Designing an antibody Fv against a Paenibacillus DUF4279 protein

The target is a DUF4279 domain-containing protein from Paenibacillus, or possibly one domain of it: MKKTNVMVEFIITGDELNPNMVTEKLEMIPHHNWLKGDAIPGKSLTRKDSCWIISTGYEESLDINEQLEKMINRLSKKTNVLKEIKAMYNLDFLFAIIVNVENNEKPSMYFDSRFIEFTNDIKSEFYIDLYIY

The starting Fv, with VH and VL each numbered sequentially: VH: EVQLQESGPSLVKPSQTLSLTCSVTGDSVTDFLSSWIRKFPGNKLEYMGYIADGDGTIYHPSLKSRISITRDTSKNQYYLQLNSVTTEDTATYYCASTARGVWGAGTTVTVSS VL: DIVLTQSPATLSVTPGDSVSLSCRASQSVQDLLHWYQQKSHESPRLLIKYASQSVSGIPSRFSGSGSGTDFTLSINSVETEDFGMYFCQQNYTDSRTFGGGTKLEIK

Here is the predicted structure of the unmutated complex.
């Protein structure tokens, strides 16, 4: 029986960004990255901007804060660097919260003050993709 | 500040595995990109690869089949393993955090029968 | 794979001369090009990062310029401690290729 699961990704995008600069500056290897113009695997389209992504992966969870806290803990020492590269390279930051609800077991989706302060500090947006099965 | 020191054998026989250790002081090995670079006779440098947060690794494509970089956070060390060495692997090996401009002193390894 | 071609292979100068060292990439590396110095029996030392950005503790006589495929390291008024090898390195691809080096030596 499948169980409710959550994945959180932190996403950095930019039109002319080389993701290796992000990797070097943050000293973090991304789960996914590409350059503007790269082929999209299995499709006839190319990437419209450059991208750098780290992820918690999908985990069984009934509280999105479990994954949000993991992501923030990884990024918490990087705030000044994040602000620097965002300004220097005109980057956009985004948290993607992907929730798969199984067997009507709905997770807590509470945004605490730590998350709100962190995203505001680095000028990051977020969205939720909610899938109910 | 961060300091790096290589250790390991100075002589390795062909077909064996070269194993080196980098000892890190002044910071946690988990807090920077932990890389290995080597310098061949004739002053040619090669970036071999690195290990980062979450134990992700990136390797030079020509070495991918026989290189392994690992770490031990309890000892604050990271390691190079290079399998199936030949005399062409004779070089001075450096551990480094190139993003921070910090390098070890280097250790010369000769591959010879 | 990206090839970095450094020229000249050897440059003989007198202290006080101003010199330029060339690094040419086989394809664009944007500004992800760094310059290192290595003296005999020493580890490499980062001089210039991202083509033209200064590095703390490096004398101001070192400067870098260029982008894409053509890069230059300039040394204004060479000092005796500047003799040694100079390497460019790209971080655009995972191979993180070094150039073959330029030897700066006393005339």
């Amino acid at each position: 029986m499948k169980k409710t699961n959550v994945m959180v990704e932190f996403i950095i995008t930019g039109d002319e960004l080389n993701p290796n600069m992000v990797t070097e500056k943050l000293e973090m290897i991304p789960h996914h990255n590409w350059l503007k113009g790269d082929a999209i695997p299995g499709k006839s389209l190319t990437r419209k901007d450059s991208c750098w992504i780290i992820s918690t992966g999908y985990e069984e969870s009934l509280d999105i804060n479990e994954q949000l806290e993991k992501m923030i803990n990884r990024l918490s020492k990087k705030t000044n660097v994040l602000k620097e590269i965002k300004a220097m390279y005109n980057l956009d930051f985004l948290f993607a919260i992907i929730v798969n609800v199984e067997n009507n077991e709905k997770p807590s989706m509470y945004f605490d003050s730590r998350f709100i302060e962190f995203t505001n500090d680095i000028k990051s947006e977020f969205y939720i993709d909610l899938y109910i099965y | 500040e961060v300091q790096l020191q290589e250790s390991g054998p100075s002589l390795v026989k062909p077909s064996q595995t070269l194993s080196l250790t980098c000892s890190v002081t002044g910071d946690s090995v988990t807090d920077f990109l932990s890389s290995w670079i080597r310098k061949f006779p004739g002053n040619k440098l090669e970036y071999m690869g690195y290990i980062a947060d979450g134990d992700g690794t990136i390797y030079h494509p020509s070495l991918k089949s026989r290189i392994s970089i690992t770490r031990d956070t309890s000892k604050n060390q990271y390691y190079l393993q290079l399998n199936s060495v030949t005399t062409e692997d004779t070089a001075t090996y450096y551990c480094a955090s190139t993003a921070r401009g910090v390098w070890g002193a280097g250790t010369t390894v000769t591959v010879s029968s | 794979d990206i090839v970095l071609t450094q020229s000249p292979a050897t440059l003989s100068v007198t202290p006080g001369d101003s010199v330029s060292l060339s690094c040419r990439a086989s394809q664009s590396v944007q500004d992800l090009l760094h310059w290192y110095q290595q003296k005999s029996h020493e580890s490499p030392r980062l001089l210039i990062k991202y083509a033209s950005q200064s590095v703390s503790g490096i004398p101001s006589r070192f400067s870098g310029s260029g982008s894409g495929t053509d890069f230059t390291l300039s040394i204004n008024s060479v000092e005796t401690e500047d003799f040694g090898m100079y390497f460019c390195q790209q971080n655009y691809t995972d191979s993180r290729t070094f150039g073959g080096g330029t030897k700066l030596e006393i005339k």

All structures and changes in binding described here are computed predictions, not measurements.

Problem: What happens when VH takes T to E at position 30, in CDR-H1, and G to R at position 56, in CDR-H2?

Solution: Predicted affinity rises, and this variant becomes the baseline. VH G56 only grazes target I29, whereas R56 lies against target I29 and H31 and hydrogen-bonds to the backbone of I29 and P30. Arginine's long stem and hydrogen-donating tip suit such a site. Neither T30 nor E30 in VH keeps a lasting contact, so R56 is the likelier contributor, though the replacements are not tested separately.

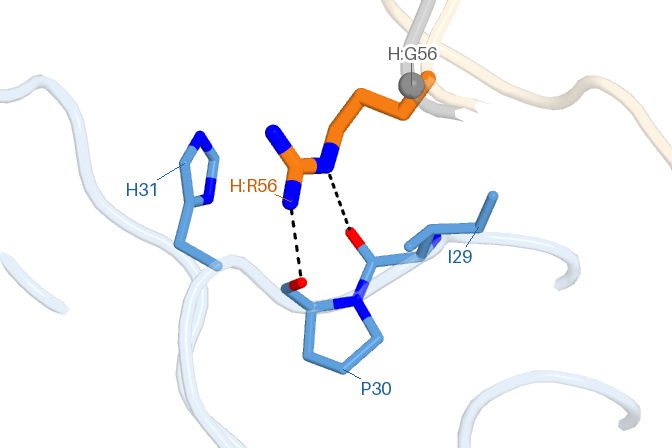
G to R at VH position 56 beside target I29, P30 and H31, with the old side chain gray, the new one orange and target residues blue. These views use one predicted model apiece and draw its polar contacts as dashes; the text follows the consensus of the predictions, so the two can differ.

Problem: What does D to R at VH position 53, in CDR-H2, do?

Solution: The modelled interface deteriorates sharply, so D53 stays. The aspartate forms a salt bridge with R74 on a target helix, while the arginine cannot be placed reliably. Reversing the charge probably turns attraction into repulsion.

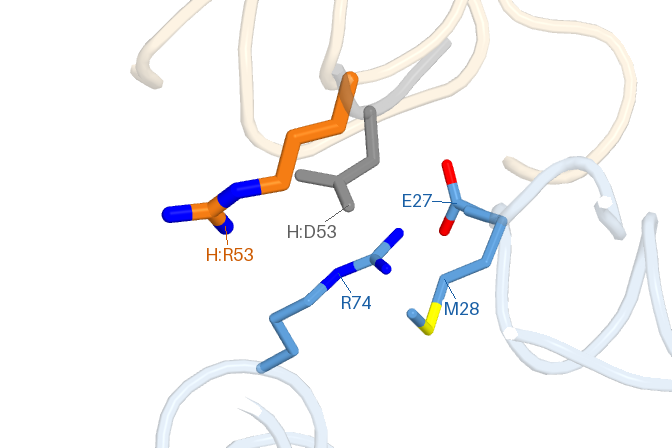
D to R at VH position 53, laid onto the earlier design's pose, with target E27, M28 and R74.

Problem: How does Y in place of R at VH position 100, in CDR-H3, affect the complex?

Solution: The replacement is predicted to destabilize the complex and is dropped. VH R100 makes a salt bridge with E27 in a target loop, which Y100 merely brushes. A neutral ring appears to be a poor substitute for the positive charge.

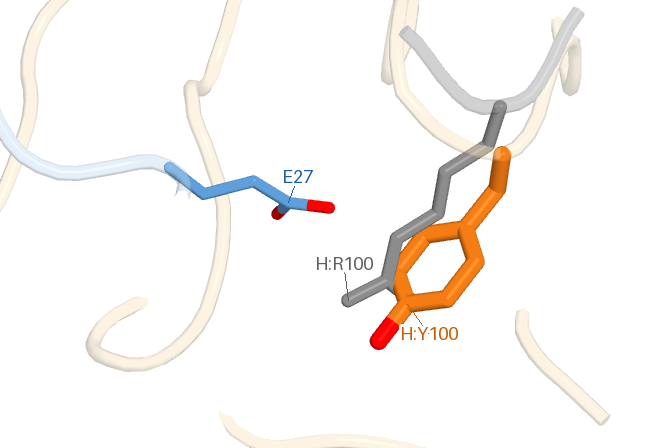
R to Y at VH position 100, with target E27.

Problem: What follows from L to W at VH position 33, in CDR-H1, together with R to K at VL position 96, in CDR-L3?

Solution: Predicted affinity falls steeply, and the baseline is unchanged. VH L33 rests against target E27 and shares a backbone hydrogen bond with it, while VL R96 only skims target N20. Neither new residue has a dependable modelled position. Tryptophan may be too bulky here, but the pairing leaves the cause open.

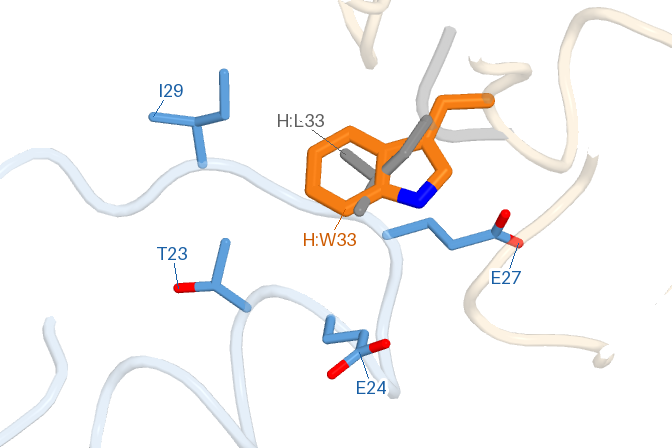
L to W at VH position 33, with target T23, E24, E27 and I29.

Problem: What is the effect of G to D at VH position 54, in CDR-H2?

Solution: The modelled interaction gets stronger, and D54 joins the baseline. The glycine has no regular contact with the target, but the aspartate forms a salt bridge with target R74, already the partner of VH D53. That arginine seems to welcome additional negative charge.

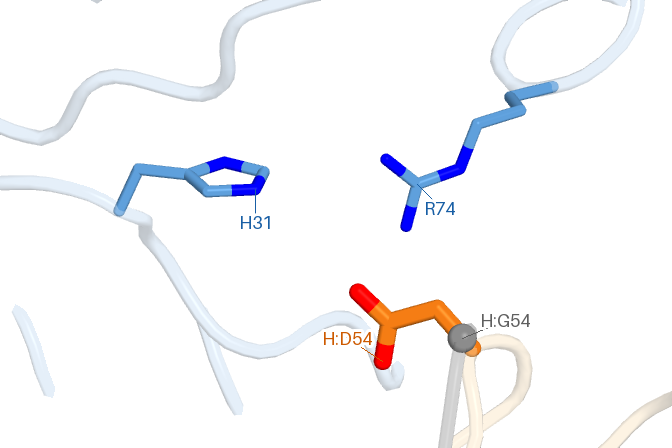
G to D at VH position 54, with target H31 and R74.

Problem: How does the design respond to A to M at VH position 52, in CDR-H2?

Solution: Methionine is predicted to destabilize the complex greatly and is not kept. VH A52 sits against target I29, and M52 extends to target E27 and M28 as well. Touching more residues need not mean fitting better: the long side chain probably crowds this target loop.

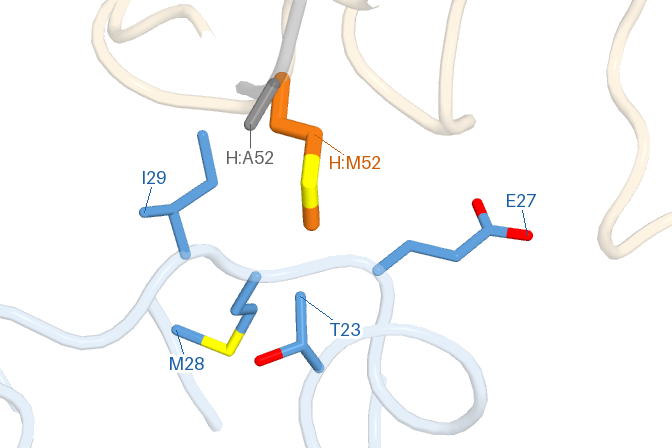
A to M at VH position 52, with target T23, E27, M28 and I29.

Problem: What comes of combining R to V at VH position 56 with A to S at VH position 99, in CDR-H3?

Solution: The modelled interaction gets much weaker, so both are discarded. VH V56 still meets target I29 but loses H31 and the hydrogen bonds to the target backbone. VH S99 hydrogen-bonds to target E27, which A99 simply leans on, and VL N91 gains a backbone hydrogen bond with target N20. Losing the arginine's bonds plausibly outweighs these gains, though the serine may also cost something.

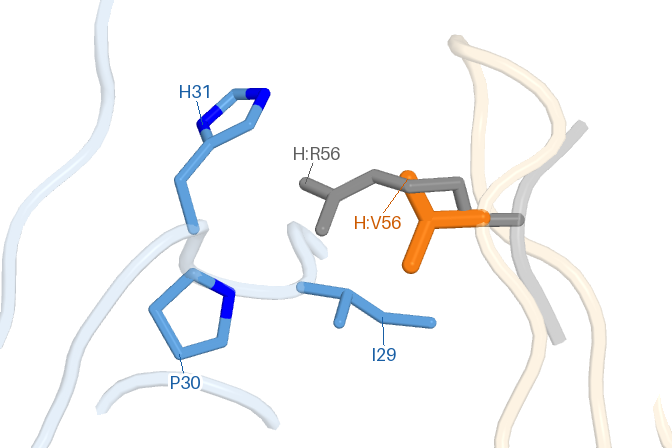
R to V at VH position 56, with target I29, P30 and H31.

Problem: What about R to H at VH position 56, along with L to M at VL position 32, in CDR-L1?

Solution: Predicted affinity falls, and the baseline stands. VH H56 retains only the contact with target I29, apparently too short to bond to the backbone as arginine does. VL M32 covers target N18, N20 and M21 just as L32 does. This points toward position 56 without isolating it.

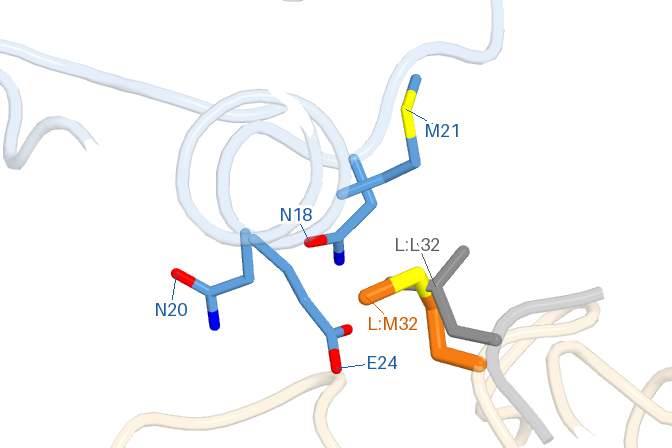
L to M at VL position 32, with target N18, N20, M21 and E24.

Problem: What does Y to L at VL position 92, in CDR-L3, bring?

Solution: Predicted affinity is essentially unchanged, and Y92 remains. Leucine keeps the backbone hydrogen bond with target N20 but gives up tyrosine's packing and backbone bond with target N18. Elsewhere, VH R100 comes near the similarly charged target K78. The N18 contacts seem to contribute little.

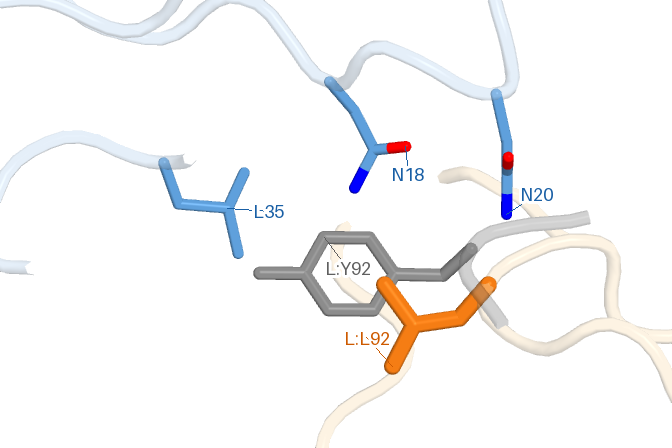
Y to L at VL position 92, with target N18, N20 and L35.

Problem: How does D to V at VL position 94, in CDR-L3, fare?

Solution: The modelled interface holds level, and the replacement is not adopted. Both side chains make only glancing contact with target N20, which may be why losing the charge matters so little. A new backbone hydrogen bond between VH D31 and target K78 brings no evident benefit.

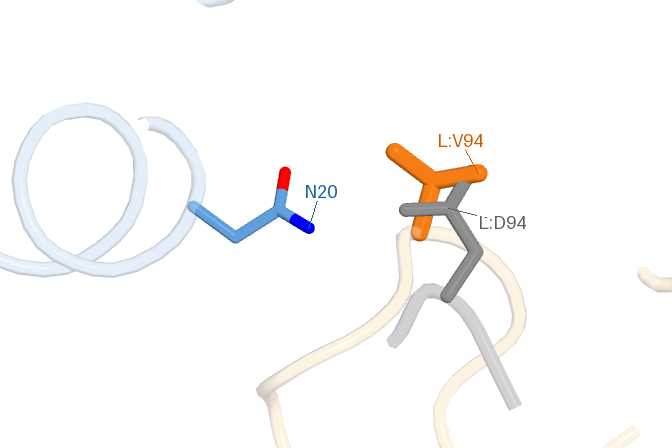
D to V at VL position 94, with target N20.

Problem: What happens with R to Y at VL position 96?

Solution: Tyrosine is predicted to stabilize the complex and enters the baseline. In this comparison VL R96 just brushes target E24, and Y96 has no persistent target contact, so its own contacts do not explain the gain. Elsewhere, VH A99 settles against target E24, VH R100 against target E27, and VL N91 gains a backbone hydrogen bond with target N20, while VL H34 loses its hydrogen bond to E24. The ring may act indirectly by repositioning its neighbors.

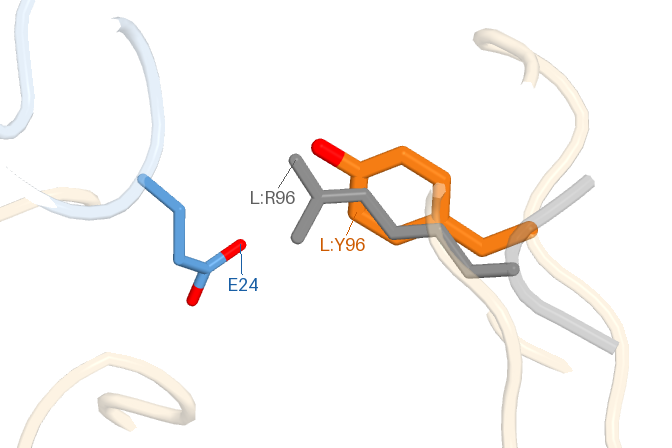
R to Y at VL position 96, with target E24.

Problem: What results from A to G at VH position 52?

Solution: The modelled interface improves, and G52 is carried forward. Glycine largely gives up alanine's contact with target I29, but VH D53 now lies against target M28 and VH R56 gains a hydrogen bond to target H31. Taken with the methionine result, this suggests that less bulk here lets CDR-H2 settle closer to the target.

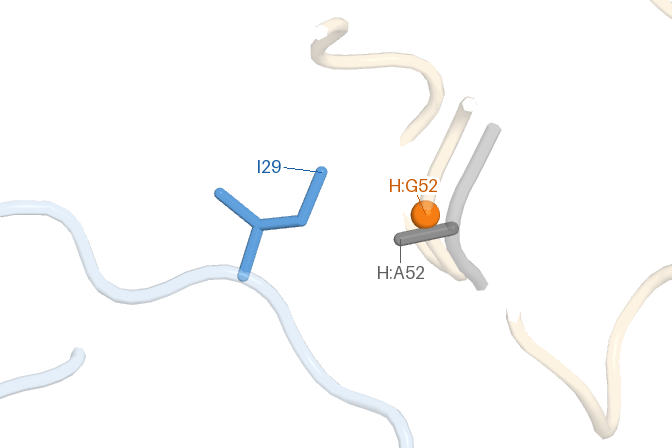
A to G at VH position 52, with target I29.

Problem: What is the effect of T to S at VL position 93, in CDR-L3?

Solution: Predicted affinity stays about the same, so T93 is retained. Either residue makes a backbone hydrogen bond with target N20, an interaction that evidently does not need threonine's methyl group.

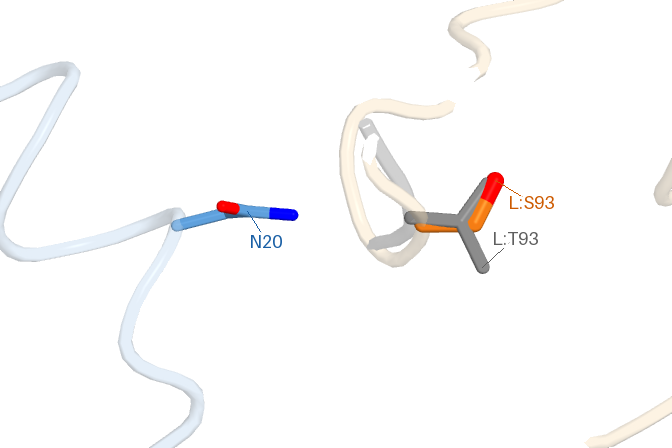
T to S at VL position 93, with target N20.

Problem: How does F to Y at VH position 32, in CDR-H1, play out?

Solution: The modelled interaction is neither clearly stronger nor weaker, and F32 stays. Tyrosine lies more fully against target E27 than phenylalanine does. VH D31 gains a backbone hydrogen bond with target K78 and VH L33 reaches target I29, but VL Y92 loses its backbone bond with target N18. These shifts may be minor or may cancel.

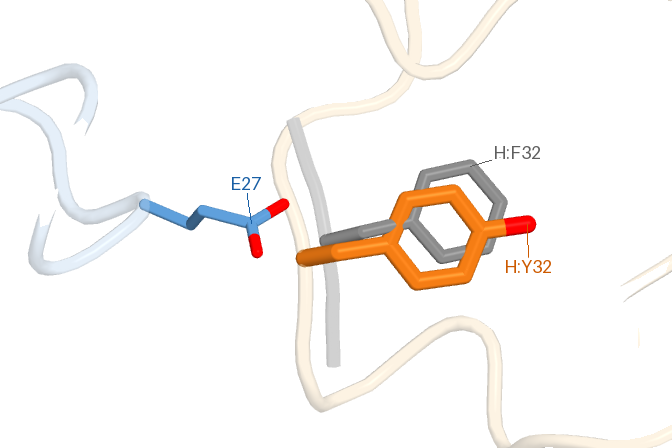
F to Y at VH position 32, with target E27.

Problem: What does D to N at VL position 31, in CDR-L1, do?

Solution: The predicted stability of the complex hardly moves, and the baseline is kept. Neither residue engages the target consistently, so the charge probably matters little here. VH L33 picks up contact with target I29, to no clear effect.

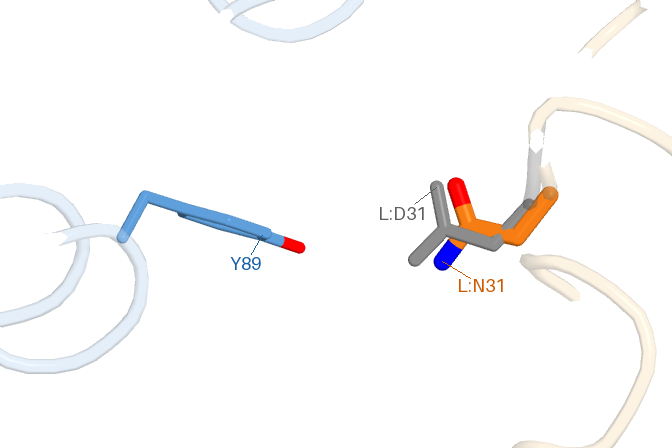
D to N at VL position 31, with target Y89.

Problem: What follows from R to E at VH position 56?

Solution: The modelled interaction gets weaker, and R56 stays. Glutamate still touches target I29 and hydrogen-bonds to H31, but loses the packing against H31 and the bonds to the I29 and P30 backbone. Removing arginine's positive charge from near target R74 does not compensate, nor does a new contact between VH L33 and target I29. A carboxylate cannot donate hydrogen bonds to backbone carbonyls, a likely reason for the loss.

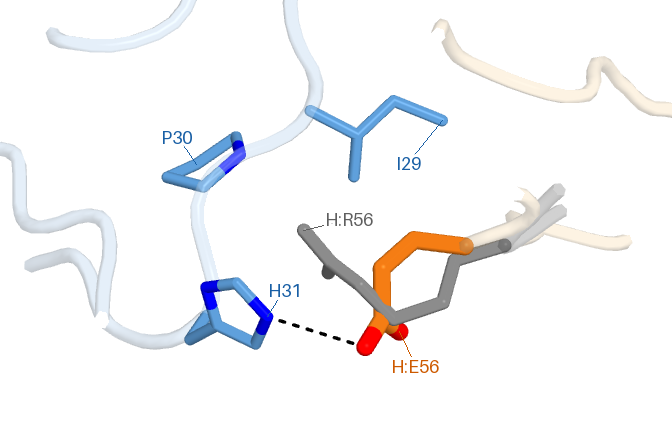
R to E at VH position 56, with target I29, P30 and H31.

The best design overall carries E30, G52, D54 and R56 in VH and Y96 in VL. Its predicted affinity is far higher than at the start, and its interface is modelled with confidence.

Its sequence is: VH: EVQLQESGPSLVKPSQTLSLTCSVTGDSVEDFLSSWIRKFPGNKLEYMGYIGDDDRTIYHPSLKSRISITRDTSKNQYYLQLNSVTTEDTATYYCASTARGVWGAGTTVTVSS VL: DIVLTQSPATLSVTPGDSVSLSCRASQSVQDLLHWYQQKSHESPRLLIKYASQSVSGIPSRFSGSGSGTDFTLSINSVETEDFGMYFCQQNYTDSYTFGGGTKLEIK

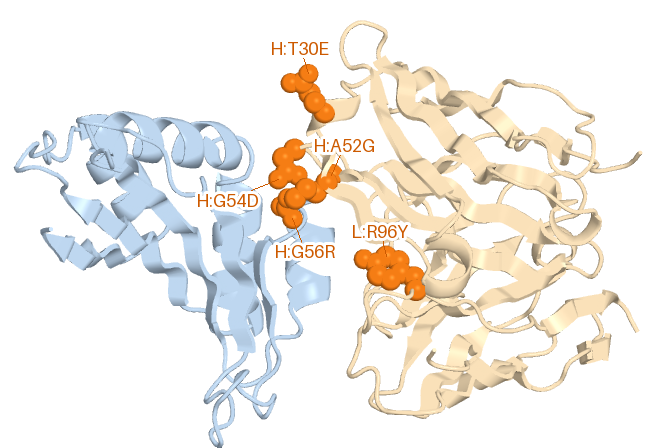
The whole final complex, with the target pale blue, the binder pale orange and side chains that differ from the start as orange spheres.

The predictions favor a binder that matches the target's charges, with aspartates at VH 53 and 54 facing R74 and arginine at VH 100 facing E27. They also favor a long hydrogen-bond donor, arginine, at VH 56 along target I29 to H31, glycine at VH 52 to leave room, and tyrosine over arginine at VL 96.

In the model, VH D31 pairs with target K77, VH L33 and A99 rest against target E27, VL Y50 covers target M21 and K25, and VL 91 to 94 hydrogen-bond around target N20, though none of these is shown individually to be essential. VH 32 and VL 31, 92, 93 and 94 tolerate the replacements tried. The predictions disfavor positive charge at VH 53, bulk at VH 52, giving up the arginine at VH 56 or 100 and, less certainly, tryptophan at VH 33.